The target is a ferritin family protein from Betaproteobacteria. The site addressed by the 64-residue minibinder spans helical surface and neighbouring loops.

Target sequence: MSEGSTQDQPINSLGVLLAHALAMETDAAERYGELADQMEMHRKADVAGIFRRLAKAEQKHLDELEEMCAEMDLPHIAPWDFKWGGESPEAIAVDRVSYQMSVKGAVLLALHHEKLAYGFYSHVANQTSDGEVRRLARQFADEELQHVAWLEEWRDKCGPDDEKPFDDPDPPLSQE

Starting binder sequence: GITAEERQGAEEYYRRKKEAMEYLVIRAQMTGSEDLVELARLYAENELARVRRGIEEWIRLMNQ

The predicted pose of the binder on its target:
């Protein structure tokens, strides 16, 4: 009987849920910080500010999770065993990298990641037999949905200038 | 602390991620955009660093 099946059993342990949440929030905080640095490099300070705020929000959730877990012995899940899967690097299209070349693209990339997190927590909540796991997964899903809504508003504010690819960062290009 | 099987799993996980990032950079090169290639390389570097840190942290925890 395979624990590694793609038809994996529901998450029914609070420790397993929290270990997944810690990994996801850590990854999110790191990714948003990297996006903010890239936007700053491309002189898009307003969008960099958006990602700084998202990174700070994810760090706050991470701090709360760590406090919640402080007296627990969480399972040490190997990075390749996490059930949320995340993106597969083999499936990453150049289009997703090219999203980082524009304001709107970066917003769409962040929105994609937030929707995946929402989908994961919603799935846990819908499949679990444990009442505490269900309540917490729903809380986490609701928090991710707020990030989705905020990013959707930003997406809808993007105009033609926000779709333009960035110039080179830093030194001015040669005036050829 | 980690088993030979776990070490092999970590090595395979990193290898697959590295291969995917190499393909990503190649696909960016095929577009002819030097800016996109630069961003793809930065993306790849960040992803592989993150994968390495995740593996290293997991090993540290297993050795506690």
């Amino acid at each position: 009987m395979s624990e590694g099946s793609t038809q994996d059993q529901p998450i029914n342990s609070l420790g397993v849920l929290l270990a997944h949440a810690l990994a996801m929030e850590t990854d999110a905080a790191e990714r948003y910080g990297e996006l903010a640095d890239q936007m700053e490099m491309h002189r898009k300070a307003d969008v960099a500010g958006i990602f700084r705020r998202l990174a700070k929000a994810e760090q706050k959730h991470l701090d709360e999770l760590e406090e919640m877990c402080a007296e627990m012995d969480l399972p040490h899940i190997a990075p390749w065993d996490f059930k949320w899967g995340g993106e597969s690097p083999e499936a990453i299209a150049v289009d997703r990298v090219s999203y980082q070349m524009s304001v709107k693209g970066a917003v769409l990339l962040a929105l994609h990641h937030e929707k995946l997190a929402y989908g994961f927590y919603s799935h846990v909540a819908n499949q679990t037999s444990d009442g505490e796991v269900r309540r917490l997964a729903r809380q986490f899903a609701d928090e991710e949905l707020q990030h989705v809504a905020w990013l959707e508003e930003w997406r809808d504010k993007c105009g033609p200038d926000d779709e333009k690819p960035f110039d080179d960062p830093d030194p001015p290009l040669s005036q050829e | 602390g980690i088993t030979a099987e776990e070490r092999q799993g970590a090595e395979e996980y990193y290898r697959r991620k590295k291969e995917a990032m190499e393909y990503l950079v190649i696909r960016a090169q095929m577009t002819g955009s030097e800016d996109l290639v630069e961003l793809a390389r930065l993306y790849a570097e960040n992803e592989l660093a993150r994968v390495r840190r995740g593996i290293e942290e997991w090993i540290r925890l297993m050795n506690q």

On the target, the site includes a charged helical face (Asp27, Glu30, Arg31, Glu34), a loop from His76 to Trp80, and a largely nonpolar patch around Val94, Val97 and Met101. Each candidate is made from the best design so far, called the parent, and every change is to the binder. All structures and binding outcomes are computed by a structure prediction model rather than measured.

The first candidate carries Y43Q, in the binder's second helix, where Tyr43 rests against target Val97. In the prediction, the change appears to boost binding. Gln43 forms a hydrogen bond with target Gln100, although binder Arg50 loses its salt bridge to target Asp27. An amide that can pair with another amide probably suits this spot better than a bulky ring. This candidate becomes the parent.

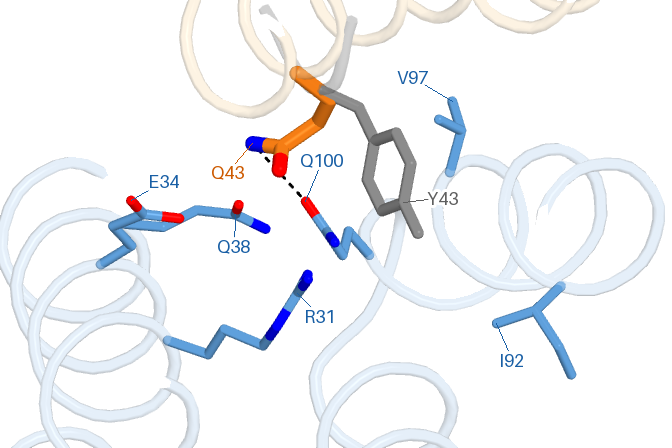
Y43Q near target Val97 and Gln100, with the old side chain in gray, the new one in orange and target residues in blue. Dashes in these pictures mark polar contacts in a single prediction; the text goes by what most predictions agree on, which may be fewer bonds.

L61M alters a leucine near the binder's C-terminus that lies against target His76. The model estimates that binding is essentially unchanged. Met61 keeps that contact, suggesting that either nonpolar side chain serves, while binder Ala20 loses touch with target Glu90. The parent is retained.

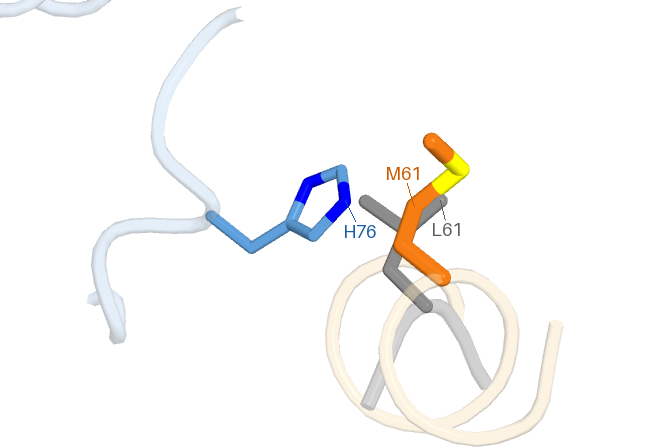
L61M beside target His76.

A10M and W58I are tested together. Ala10, in the first helix, touches target Trp80, while Trp58, in the second, hydrogen-bonds to the backbone of target His76 and lies along His76, Ala78, Pro79 and Trp80. Predicted binding falls sharply, and the pair is discarded. The model cannot place the binder reliably. Methionine may crowd Trp80, or isoleucine may cover too little of the loop, but the effects cannot be separated.

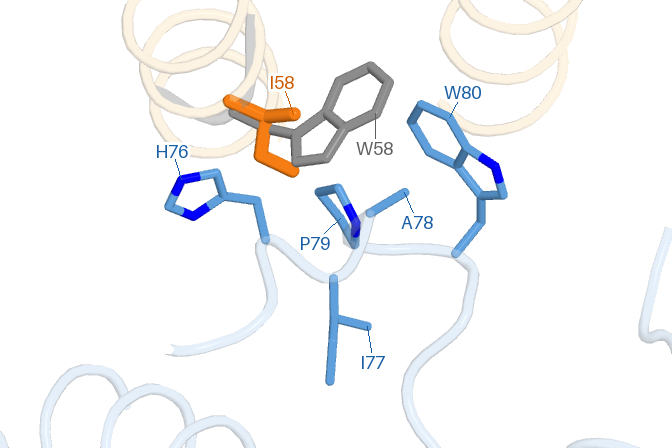
W58I, laid onto the parent's pose, with the target loop from His76 to Trp80.

R50N replaces a second-helix arginine that forms salt bridges with target Glu30 and Glu34, close to the like-charged Arg31. For predicted binding, the change is strongly detrimental, and it is not kept. No dependable binding mode emerges, probably because the short, neutral asparagine cannot replace those charge pairs.

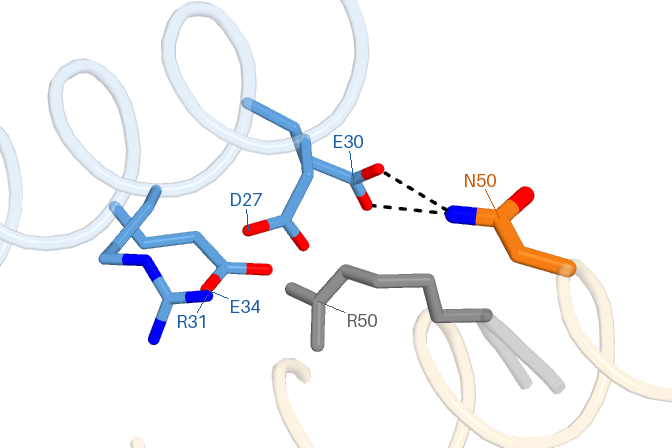
R50N facing target Asp27, Glu30, Arg31 and Glu34.

The next candidate combines E47P, at a glutamate paired with target Arg31, and L61I, at the leucine touching target His76. It falls far short of the parent in modelled binding and is set aside. Its placement is uncertain. Proline removes the charge and tends to disrupt a helix, making it the likelier cause, though neither change is tested alone.

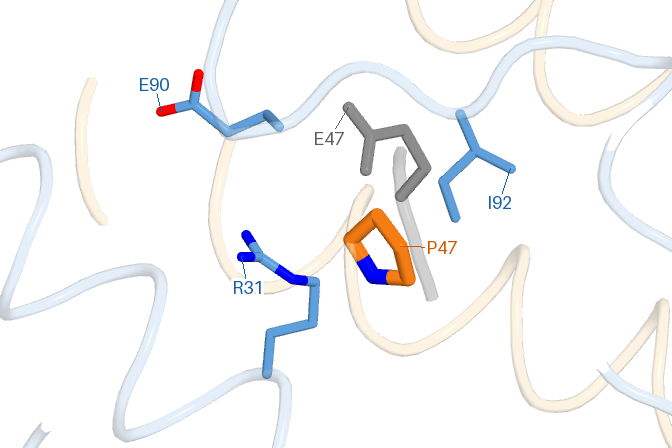
E47P with target Arg31, Glu90 and Ile92.

A40G and R50I alter an alanine against target Val97 and the arginine bridging target Glu30 and Glu34. The pair is judged a heavy loss for predicted binding and is dropped. The model finds no convincing complex. Isoleucine cannot form salt bridges and glycine may loosen the helix, so both could contribute.

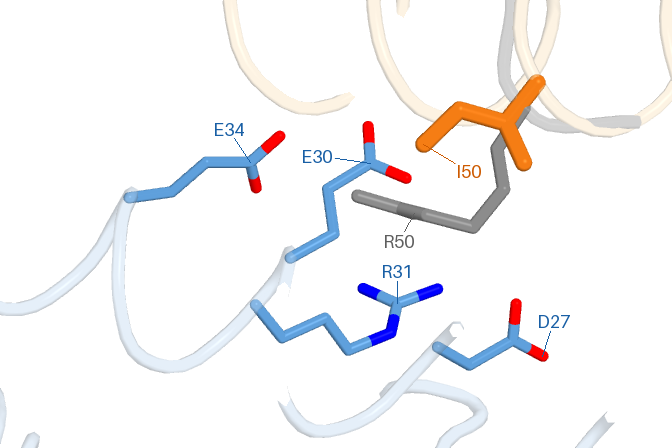
R50I opposite target Asp27, Glu30, Arg31 and Glu34.

A20S adds a hydroxyl to a first-helix alanine that contacts target Glu90. Computationally, the change appears neutral, and the parent stands. Ser20 only grazes target Pro89, while binder Leu39 gains contact with target Gln38. Position 20 seems to contribute little with either small residue.

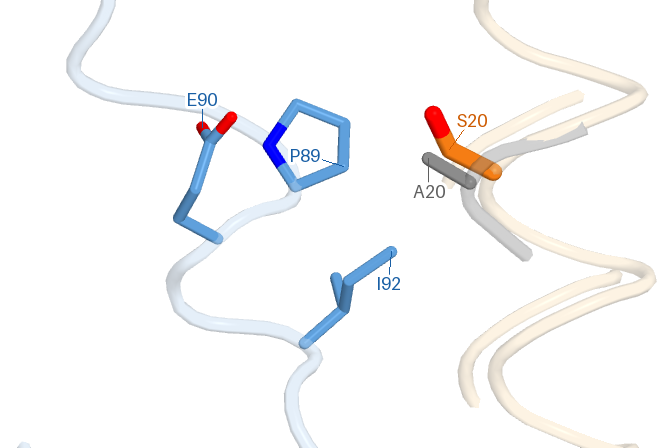
A20S near target Pro89, Glu90 and Ile92.

A10D is paired with D35E. Ala10 adjoins target Trp80, and Asp35, early in the second helix, brushes target Met101, Phe166 and Asp167. The model estimates greatly diminished binding, so neither is carried forward. The binder's position is unresolved. A carboxylate pressed against tryptophan is a plausible cause, but this pair does not isolate it.

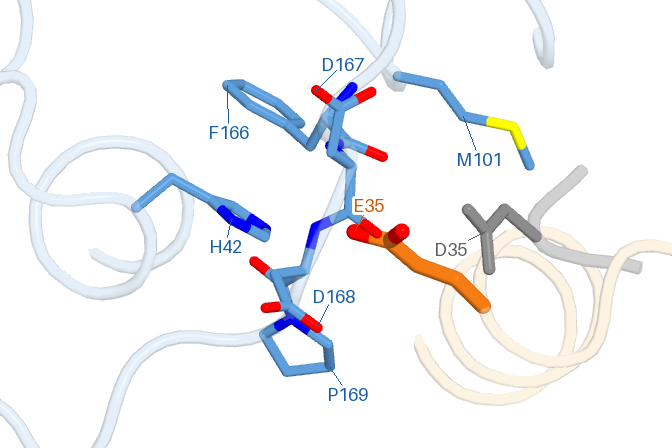
D35E among target His42, Met101, Phe166, Asp167 and Asp168.

R50D reverses the charge of the arginine that pairs with target Glu30 and Glu34. The predicted direction is steeply downward, and the change is rejected. No reliable complex is obtained. Aspartate would probably be repelled by both glutamates, whatever attraction target Arg31 offers.

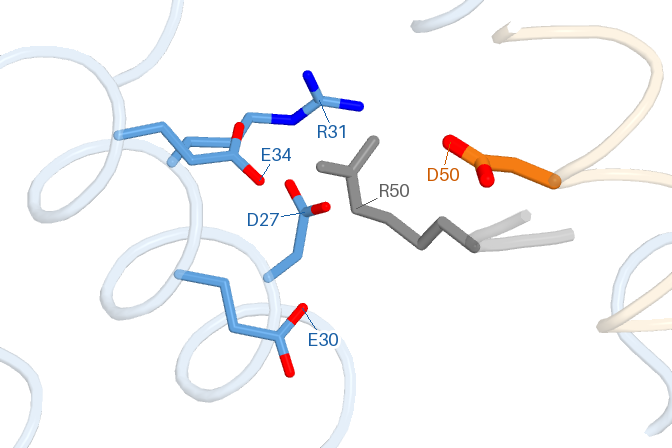
R50D with target Asp27, Glu30, Arg31 and Glu34.

R50L puts a nonpolar residue in place of the same salt-bridging arginine. For modelled binding, it is severely detrimental and is not retained. The binder again has no well-defined placement. Leucine is a good helix former, so the failure points to lost charge pairing more than to a weakened helix.

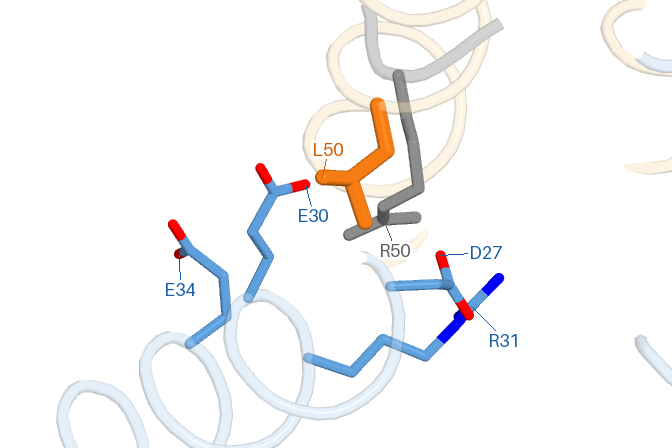
R50L across from target Asp27, Glu30, Arg31 and Glu34.

G9A is combined with D35E. Gly9, in the first helix, makes only glancing contact with target Trp80, as Asp35 does with target Met101, Phe166 and Asp167. This candidate outperforms the parent in predicted binding and replaces it. Ala9 now sits against Trp80 and Glu35 hydrogen-bonds to target His42, though the contact between binder Ala20 and target Glu90 is lost. The added methyl and the longer acid may each close a gap. Since D35E is accommodated here, A10D is the likelier source of the earlier failure.

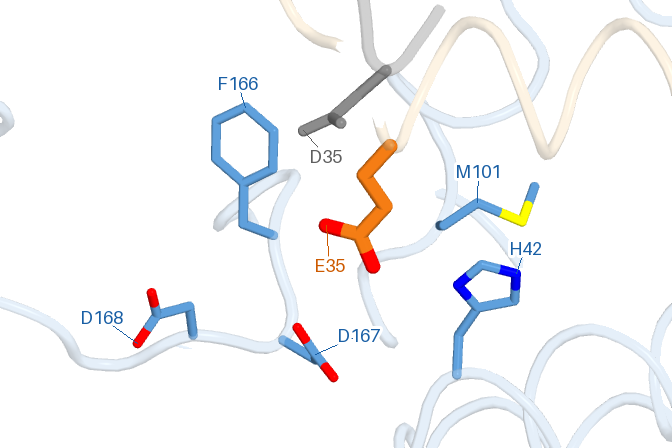
D35E with target His42, Met101, Phe166 and Asp167.

E35P and R50I replace the glutamate bonded to target His42 and the arginine that pairs with target Glu30 and Glu34 and lies along Arg31. The combination rates as a major loss for computed binding and is discarded. The binder shifts, and neither new residue holds a consistent contact. Binder Leu36 and Asn46 also part from target Ser98 and Glu34, respectively. Removing polar links at two separate places probably unseats the helix.

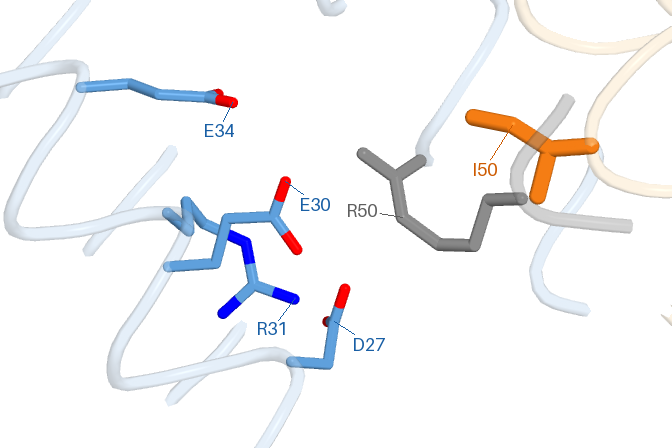
R50I beside target Asp27, Glu30, Arg31 and Glu34.

E35R reverses the charge of the glutamate that hydrogen-bonds to target His42. In the prediction, it appears to compromise binding, and Glu35 is kept. Arg35 lies against target Asp167 without forming a salt bridge, and the His42 bond is gone. That exchange suggests the bond is worth preserving.

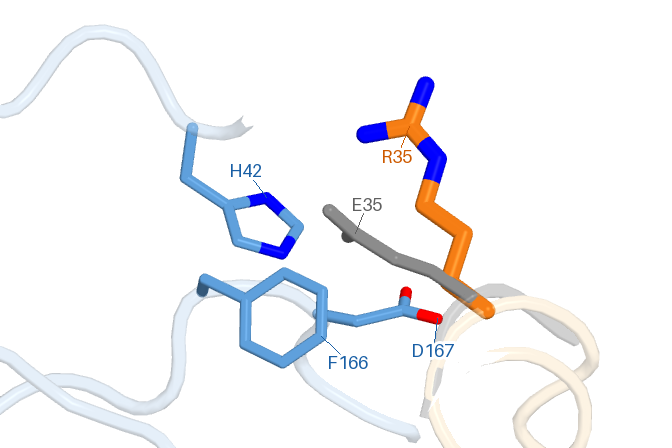
E35R near target His42, Phe166 and Asp167.

R50A trims the arginine bridging target Glu30 and Glu34 to a methyl group. The model estimates much weaker binding, and the parent is unchanged. The binder moves, leaving Ala50 without a lasting partner. Small, polar, acidic and bulky nonpolar replacements have now all failed, consistent with a need for a long, positive side chain.

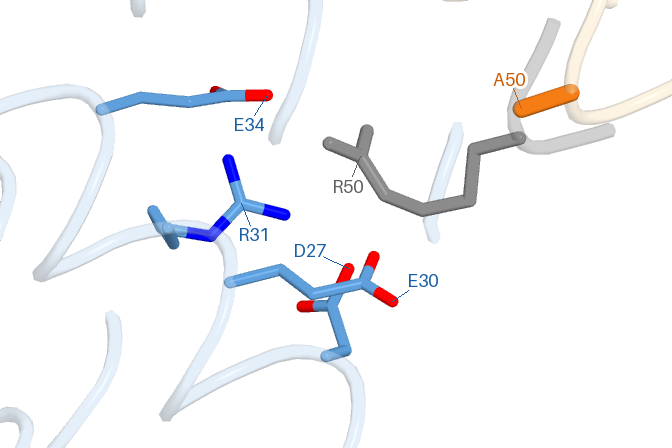
R50A facing target Asp27, Glu30, Arg31 and Glu34.

A9G and L36Y alter the alanine against target Trp80 and a second-helix leucine touching target Ser98 and Phe166. Predicted binding moves downward, so the pair is not adopted. Gly9 scarcely reaches Trp80, and Tyr36 rests on target Met101 instead of the leucine's partners. Binder Arg50 regains its bridge to target Asp27, but this apparently does not offset the lost methyl, the repositioned bulk, or both.

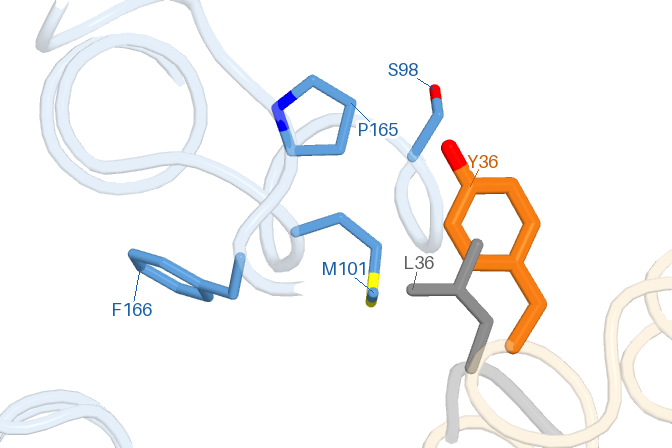
L36Y with target Ser98, Met101, Pro165 and Phe166.

G54R and W58F fall a turn apart on the second helix. Gly54 only skims target Pro79, while Trp58 covers the His76 to Trp80 loop and bonds to its backbone. For predicted binding, the pair is beneficial, and it becomes the parent. Arg54 forms salt bridges with target Asp27 and Glu30. Phe58 gives up the hydrogen bond but lies against target Ile77, Ala78, Pro79 and Trp80. Binder Leu36 and Met62 lose contact with target Ser98 and His76, respectively. Added positive charge at the acidic face is a plausible source of the gain, though neither change is isolated.

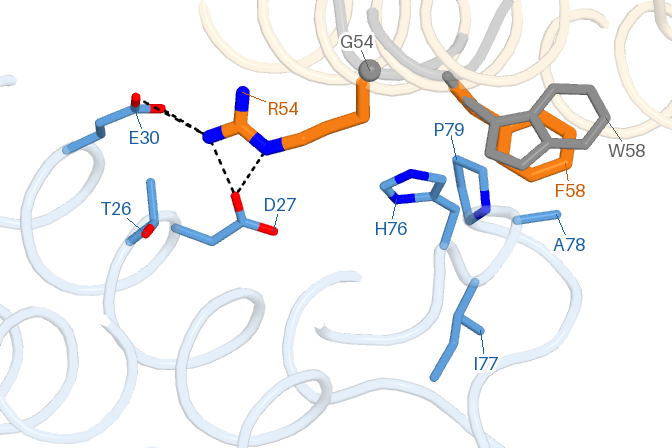
G54R and W58F with target Asp27, Glu30 and the loop from His76 to Pro79.

N46L replaces a second-helix asparagine that rests against target Glu34. The resulting binder surpasses the parent in modelled binding, and the change is kept. Leu46 touches the same residue, so its own contacts do not explain the gain. Elsewhere, binder Arg16 gains a salt bridge to target Glu87, and binder Leu36 meets target Val97 and Ser98. Leucine favors a helix more than asparagine does and may help seat the binder.

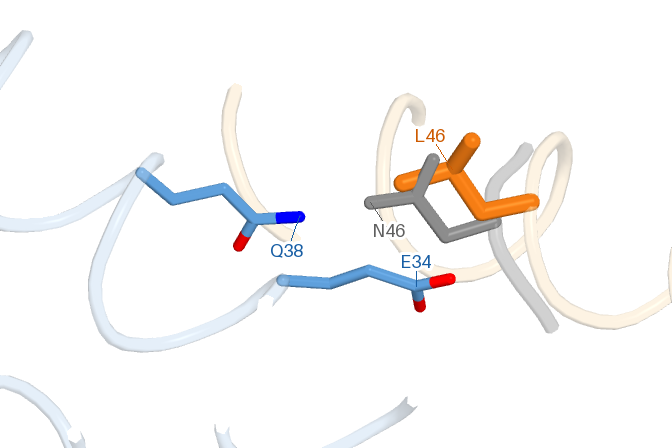
N46L beside target Glu34 and Gln38.

This last candidate is the best overall, carrying G9A, D35E, Y43Q, N46L, G54R and W58F. Its predicted binding is far better than that of the starting design, and its interface is modelled with confidence.

Final binder sequence: GITAEERQAAEEYYRRKKEAMEYLVIRAQMTGSEELVELARLQAELELARVRRRIEEFIRLMNQ

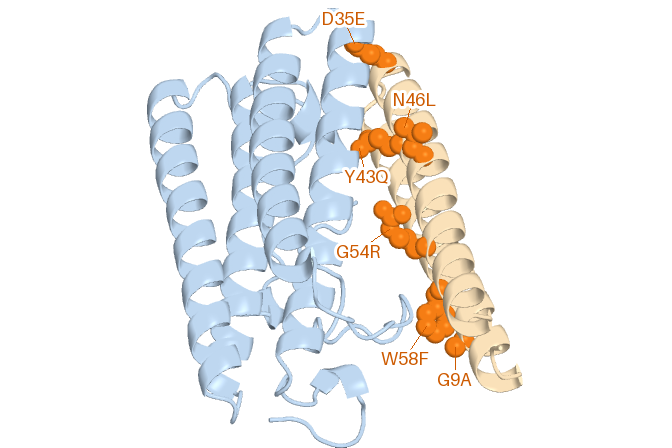
The final complex, with the target in pale blue, the binder in pale orange and side chains that differ from the start as orange spheres.

The predictions favor a binder that presents positive charge to target Asp27, Glu30 and Glu34. Arginine at binder position 50 is the clearest requirement, accompanied by Arg53 and Arg54, while binder Glu47 answers target Arg31. At the target's His76 to Trp80 loop, the favored arrangement is an aromatic ring at binder position 58, alanines at 9 and 10, and leucine or methionine at 61. Binder Gln43 and Glu35 supply hydrogen bonds to target Gln100 and His42, and leucine is preferred to asparagine at 46. In the final model, binder Leu24, Leu36 and Leu39 cover the patch around target Val97 and Met101, and binder Arg16 and Lys17 pair with target Glu87.

The predictions disfavor every tested replacement of binder Arg50, as well as arginine at 35. With less certainty, because these were tested only in pairs, they also argue against proline or added glycine in the helices, bulk or negative charge at 10, tyrosine at 36 and isoleucine at 58.